Reshaping a minibinder against a bacterial metallopeptidase

The surface this binder covers, on a bacterial protein of the metallopeptidase family, is built from several helices and the loops beside them, with greasy side chains set among polar and charged ones. The binder, 80 residues long, lays its second and third helices across it. Every structure and binding outcome here is a prediction, and nothing has been measured.

Target sequence: MNRTLFEQLITHALARLPDTFRAALDNVEIVVEREPHPALLRRMGLRPDETLLGLYEGIPLPERGHGYTFAPPDIITLFQGPIEREAHGDPDAIAQLVEDVLLHELAHYFGFDEEQIRQIEAERDRQRQQHNQGGSA

Starting binder: MISLEERVEAFLEKVESMVERDAGMEDMEEALREAFEMHREFVRESSLLGREERESIEELFRDIFFELFKRMYGRYEKER

Co-folded model of the target and the binder:
């Protein structure tokens, strides 16, 4: 899809956050890139056949201390190419994957550990499955 | 006077109680504002704390934000 439509999916996903959490996203930029740079993949220890759907770079909210005032903005990056390929180009699957990737990176911003992230993701998967099972279409 | 760590621990217990009794979204939003206010206090005082105490308080805040995020994010969409 074109970049503008992809960015609208991000805006929609952000709008689903509670207002207080959205207001607390201080000093955070959300950006879209077509592809992760190969140098980034090497720095992350990924093989050439692996990729990233999203990336959080910054100091998590609970760990912000005395020196944070001079830190650059935290950056959340979504990689449009990898996301579209993972979703096999299906618009509904792209929209869902954008939400899932954004939630995952936001969880890093909020400082959740991997177990907490798994619990949040499991809860969303459970609700998604309940919605699908309850739908009579 | 009770320490910052003790106050944050008590706040986590309050949040856990609110979740257990299914407090409404307005109460959960007020709790989240309180959490951010306490976190700003922590940020201001963090250089005056020992490493062990800082790490303990950081962990408490992670748990507080986790309980609030998990409850509010999933339910906020339903209860609009």
């Amino acid at each position: 899809m074109n970049r503008t439509l992809f960015e609208q999916l991000i805006t929609h996903a952000l709008a689903r956050l509670p207002d207080t959490f959205r207001a607390a996203l201080d000093n955070v930029e959300i950006v879209v890139e077509r592809e992760p740079h190969p140098a980034l993949l090497r720095r992350m220890g990924l093989r050439p056949d692996e990729t990233l759907l999203g990336l959080y770079e910054g100091i998590p909210l609970p760990e912000r201390g005395h020196g944070y005032t001079f830190a650059p903005p935290d950056i959340i990056t979504l990689f449009q190419g990898p996301i579209e390929r993972e979703a096999h180009g299906d618009p509904d699957a792209i929209a869902q994957l954008v939400e899932d990737v954004l939630l995952h990176e936001l969880a890093h911003y909020f400082g959740f550990d991997e177990e907490q992230i798994r619990q949040i993701e499991a809860e969303r998967d459970r609700q998604r499955q309940q919605h699908n099972q309850g739908g009579s279409a | 006077m009770i320490s910052l760590e003790e106050r944050v621990e008590a706040f986590l217990e309050k949040v856990e109680s609110m979740v257990e009794r299914d407090a409404g979204m307005e109460d959960m939003e007020e709790a989240l504002r309180e959490a951010f206010e306490m976190h700003r206090e922590f940020v201001r005082e963090s250089s005056l704390l020992g490493r062990e105490e800082r790490e303990s308080i950081e962990e408490l805040f992670r748990d507080i934000f986790f309980e609030l995020f998990k409850r509010m994010y999933g339910r906020y969409e339903k209860e609009r």

Each round makes one or more changes to the baseline, the best design so far, and is judged against it. Changed residues always belong to the binder.

Problem 1. In the third helix, F66 lies against target F112, Q116, Q119 and I120, and F69 against target F21, L103, F110, F112 and I120. E77 has no steady partner. What follows from F66->Y, F69->H and E77->A?

Solution. The variant comes out behind in the prediction, cannot be placed reliably, and is dropped. Polar groups on two rings facing greasy surface are a plausible cause, though no change is tested alone.

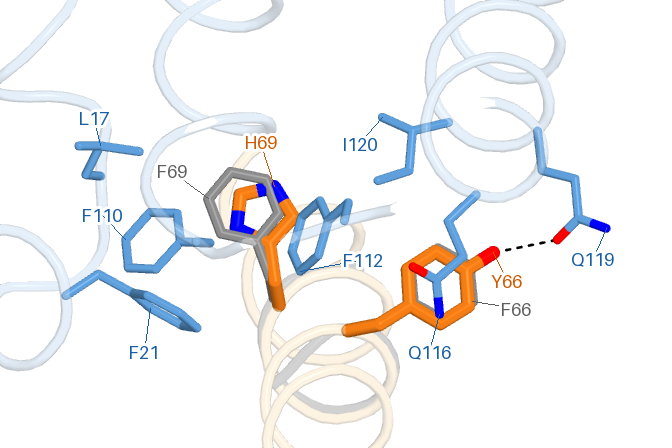
F69->H and F66->Y near target F21, F110, F112 and I120, with old side chains gray, new ones orange and target residues blue. In every panel, a dashed line is a polar contact in that particular model; the text follows the consensus of the predictions, so the two can differ.

Problem 2. Y73, a turn beyond F69 and its greasy partners, touches target L17 and L103 and hydrogen bonds to target R124. How do F69->R and Y73->E fare?

Solution. The modelled interface deteriorates, so the baseline stays. No dependable pose emerges, probably because burying charges among hydrocarbon side chains costs them their water.

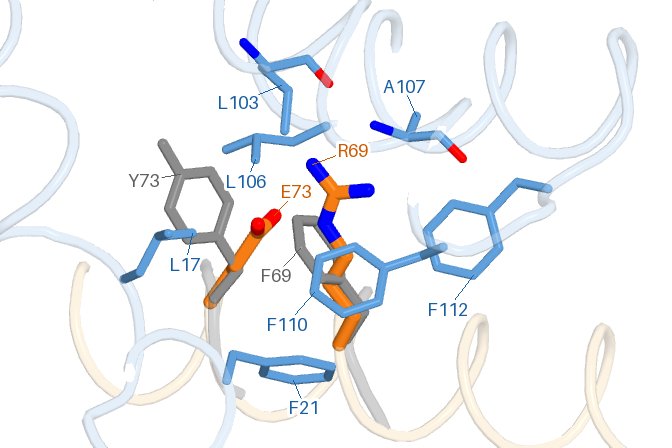
F69->R and Y73->E, laid onto the earlier pose, near target L17, F21, L103 and F110.

Problem 3. E77, late in the third helix, holds no steady contact. What does E77->L do?

Solution. The prediction is essentially level, and the change is not kept. L77 leans on target R124 while binder Y73 loses its hydrogen bond to that residue, perhaps an even trade.

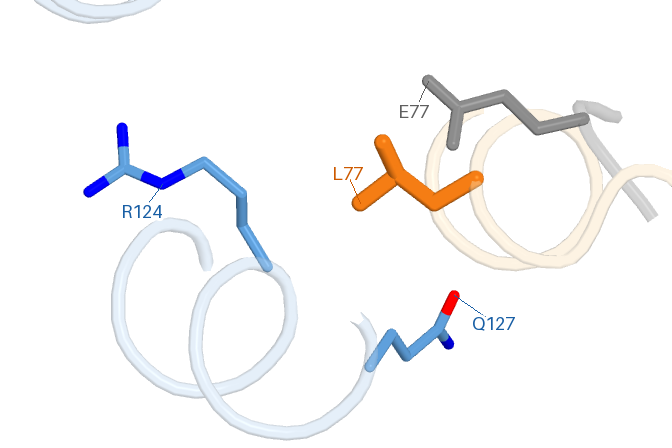
E77->L beside target R124 and Q127, with the old binder laid onto the new pose.

Problem 4. Y76, also in the third helix, rests on target P18. What comes of Y76->H?

Solution. This design comes out far ahead in the prediction and becomes the baseline. H76 still rests on P18. Binder K70 and the backbone of Y73 gain hydrogen bonds to target Q119 and Q127 respectively, while Y73 leaves target R124. The smaller ring may let the helix settle differently, but its own contacts do not explain the gain.

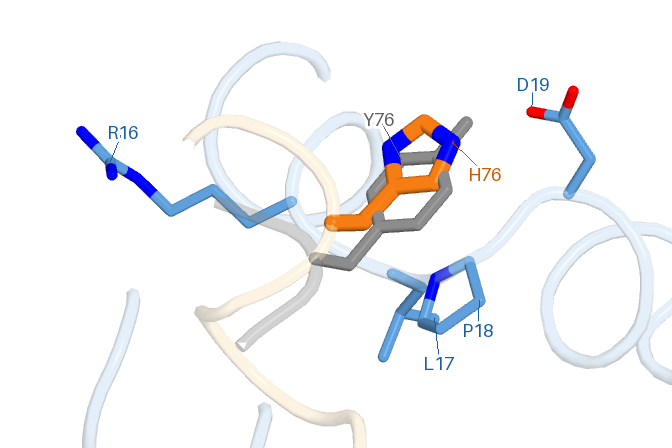
Y76->H beside target R16, L17, P18 and D19.

Problem 5. E58, early in the third helix, touches target P62 and E63. Does E58->T matter?

Solution. The modelled interface holds about steady, and the baseline stands. T58 keeps both contacts and hydrogen bonds to the backbone of target P62, with no clear net benefit.

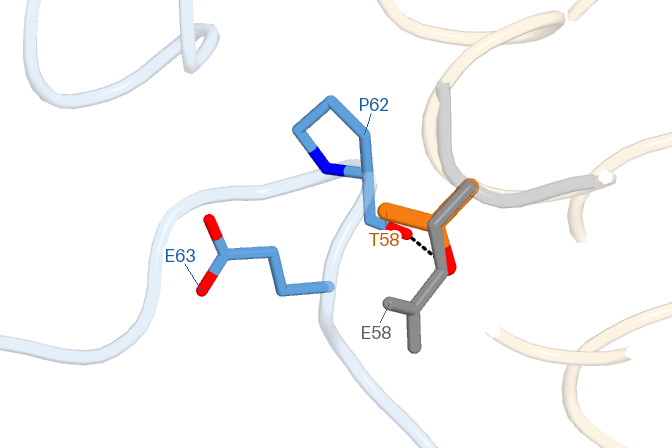
E58->T beside target P62 and E63.

Problem 6. S17, in the first helix, has no steady partner, and E58 touches target P62 and E63. Y73 now meets target L17 and L103 and hydrogen bonds to target E99 and, through its backbone, Q127. What about S17->R, E58->T and Y73->L?

Solution. The trio comes out far behind in the prediction and is discarded. R17 finds no partner, T58 behaves as before, and L73 retains only target L103. Since E58->T alone was neutral, tyrosine's lost contacts may matter in this baseline, but S17->R cannot be excluded.

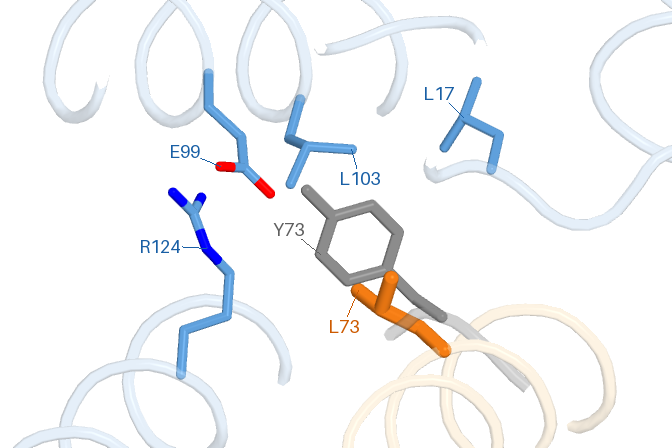
Y73->L near target L17, E99, L103 and R124.

Problem 7. Along the third helix, R54 has no steady contact, E58 touches target P62 and E63, and M72 touches target P18. Where do R54->K, E58->T and M72->I lead?

Solution. The modelled interface improves, and all three are carried forward. K54 stays unengaged, T58 again bonds to the target backbone, and I72 reaches target F21 as well as P18. Binder F36 also gains target F110. Snugger greasy packing may help, though no single change can claim the credit.

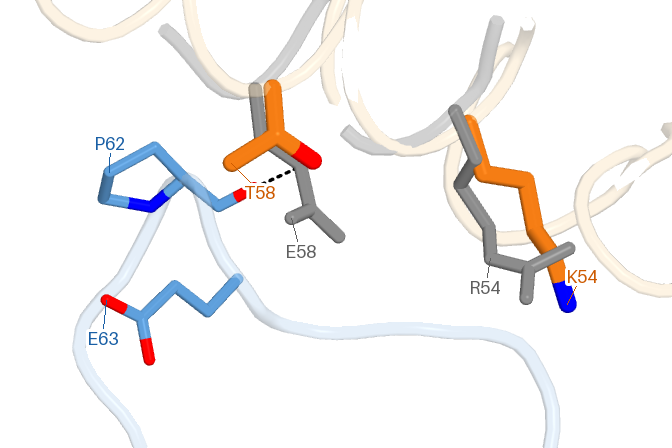
E58->T and R54->K, with target P62 and E63.

Problem 8. F65, midway along the third helix, contacts target L61, P62, F110 and F112. What is the effect of F65->M?

Solution. It comes out behind in the prediction, so F65 remains. Methionine keeps only target L61 and F110, suggesting that a flexible chain fills this space less well than a broad ring.

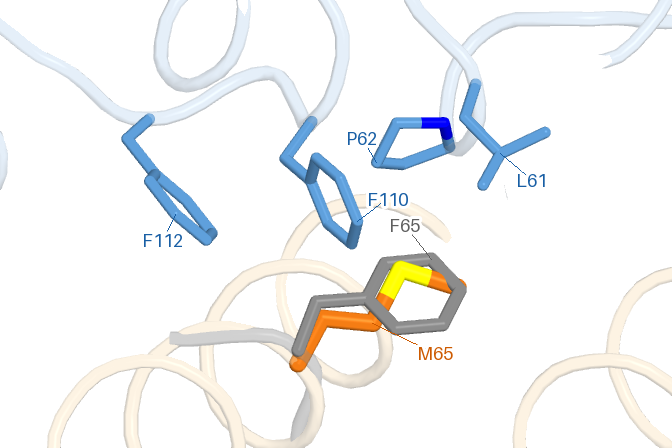
F65->M among target L61, P62, F110 and F112.

Problem 9. S47, in the second helix, touches target H66, and E77 now touches target Q127. What happens with S47->G and E77->K?

Solution. The modelled interface deteriorates sharply, and neither is kept. G47 only grazes H66, and K77 has no steady partner. Glycine may loosen the helix, or lysine may be unwelcome near target R124, but the pair cannot be separated.

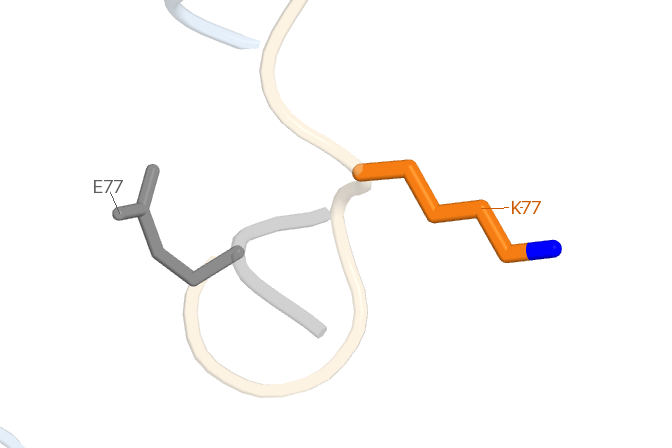
E77->K, with the old binder laid onto the new pose and no target residue close enough to draw.

Problem 10. In this baseline Y73 lies against target F21, L103, I120 and R124. How does Y73->H do?

Solution. The prediction puts it far behind, and it is set aside. H73 keeps target F21 and L103 and hydrogen bonds to R124, but loses I120. A polar ring probably suits this mostly greasy spot poorly, despite the new bond.

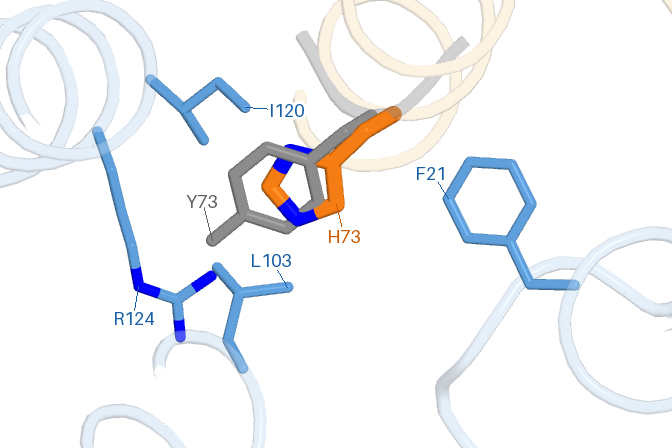
Y73->H near target F21, L103, I120 and R124.

Problem 11. In the third helix, R62 touches target G111 and forms a salt bridge with target D113. H76 rests on target P18 and hydrogen bonds to the backbone of target R16, while K78 touches target Q127. What do R62->L, H76->I and K78->S bring?

Solution. The modelled interface deteriorates badly, leaving the baseline in place. The pose becomes uncertain. Neither leucine nor isoleucine can make the old side chains' polar links, a likely but unisolated cause.

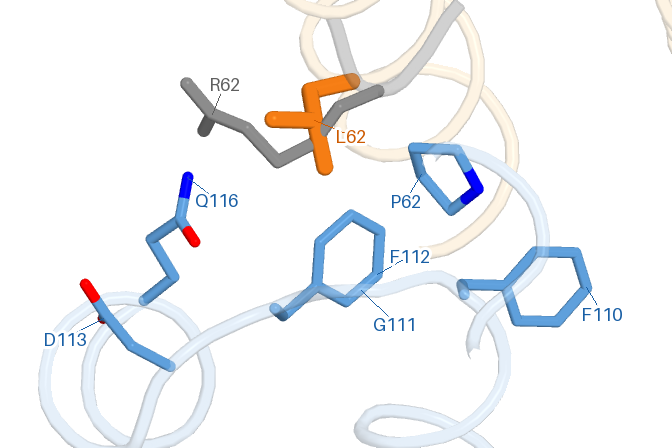
R62->L near target P62, G111, D113 and Q116.

Problem 12. F65 still sits among target L61, P62, F110 and F112. What results from F65->R?

Solution. Arginine comes out far behind in the prediction and is not adopted. It touches target P62 and F112 and hydrogen bonds to the backbone of F110, but loses L61, and the binder's second helix sheds contacts. Together with the methionine result, this suggests a site suited to an uncharged ring.

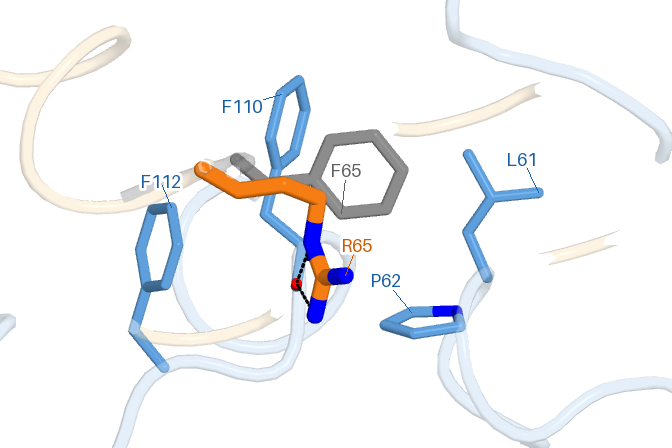
F65->R among target L61, P62, F110 and F112.

Problem 13. S46, in the second helix, hydrogen bonds to the backbone of target H66. F66 covers target F112, Q116, Q119 and I120. R80, at the binder's tip, forms a salt bridge with target E99 and meets target R16 and H131. How about S46->T, F66->L and R80->Q?

Solution. The modelled interface deteriorates greatly, and all three are dropped. With no trustworthy pose, one can only suspect the lost ring or the lost charge.

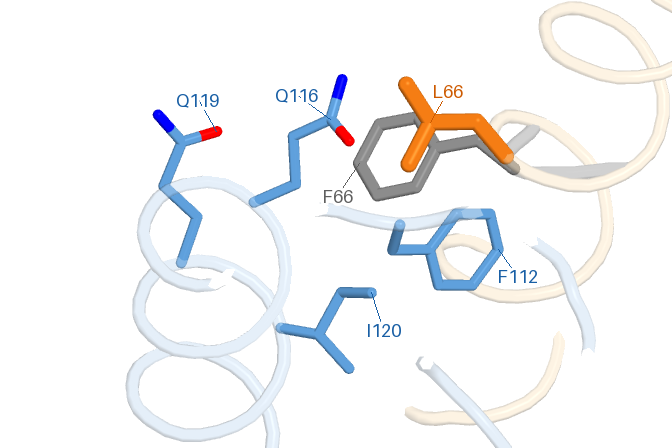
F66->L near target F112, Q116, Q119 and I120.

Problem 14. H39, in the second helix, touches target L61 and P62 and hydrogen bonds to the L61 backbone. Y73 meets target F21, L103, I120 and R124. What do H39->Q and Y73->L yield?

Solution. The pair comes out ahead in the prediction and forms the new baseline. Q39 preserves the backbone bond, L73 keeps target F21 and L103, and binder F42, S46 and T58 make fresh contacts at target G65 and H66. Y73->L also appeared in round 6, with a different baseline and companions, so its value may depend on context. Neither change is isolated.

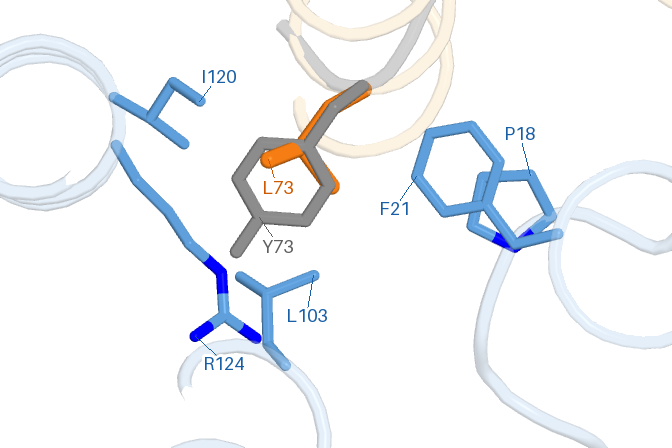
Y73->L near target P18, F21, L103, I120 and R124.

Problem 15. G74, within the third helix, only brushes target Q127. What does G74->P produce?

Solution. The modelled interface deteriorates steeply, so glycine stays. P74 touches target E123, but proline lacks the backbone hydrogen that holds a helix together and probably distorts this one.

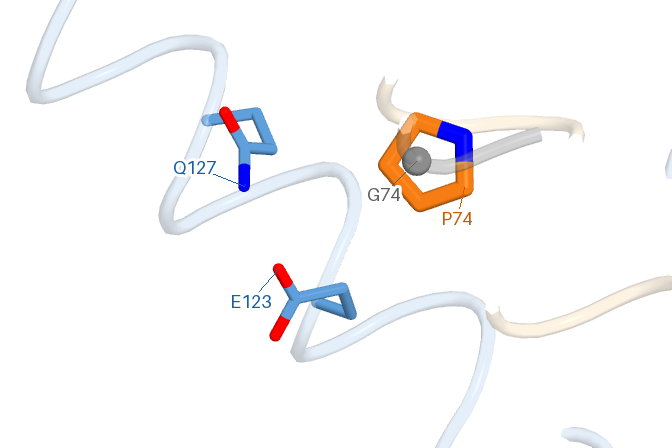
G74->P beside target E123 and Q127.

Problem 16. R62 now touches target P62, forms a salt bridge with target E63 and hydrogen bonds to the backbone of target G111. G74 brushes target Q127, and R80 links to target E99 and the R16 backbone. What follows R62->K, G74->P and R80->Q?

Solution. This variant comes out far behind in the prediction and is rejected. K62 keeps the salt bridge but loses G111, P74 meets target E123, and Q80 has no steady partner. Proline alone was already very costly, so the other changes are hard to judge.

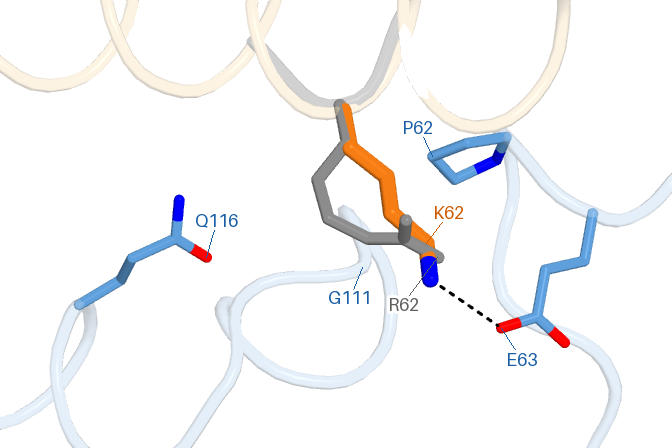
R62->K near target P62, E63, G111 and Q116.

The best design is that of round 14, carrying H39->Q, R54->K, E58->T, M72->I, Y73->L and Y76->H. It comes out far ahead of the start in the prediction, with a confidently modelled interface.

Final binder: MISLEERVEAFLEKVESMVERDAGMEDMEEALREAFEMQREFVRESSLLGREEKESITELFRDIFFELFKRILGRHEKER

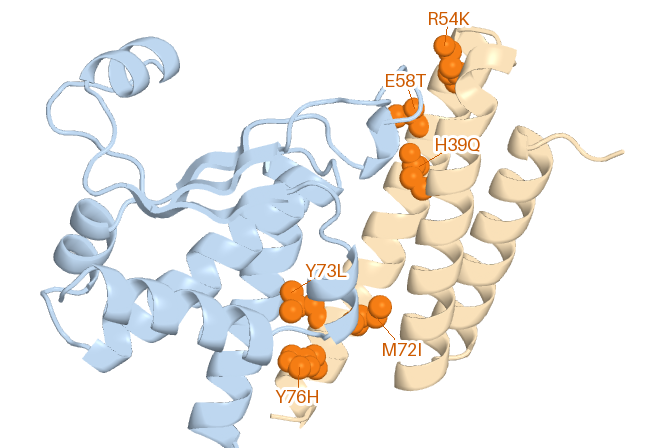
The final complex, target pale blue and binder pale orange, with side chains that differ from the start as orange spheres.

The predictions favor a greasy core on the binder's third helix. F65, F66 and F69 cover target L61, F110, F112, I120 and F21, with the evidence for a ring clearest at 65. I72 and L73 extend that core over target P18, F21 and L103, though both arrived with other changes.

At the rim, the predictions favor polar side chains. Histidine at 76, beside target P18, gives the one large gain from a single change. The best model also has Q39, S46 and T58 bonding to the target backbone from L61 to G65, and R62 and R80 pairing with target E63 and E99, though their individual benefits are unproven. The predictions argue against charges in the core, methionine at 65, histidine at 73 and proline at 74, even where the new side chain adds a contact.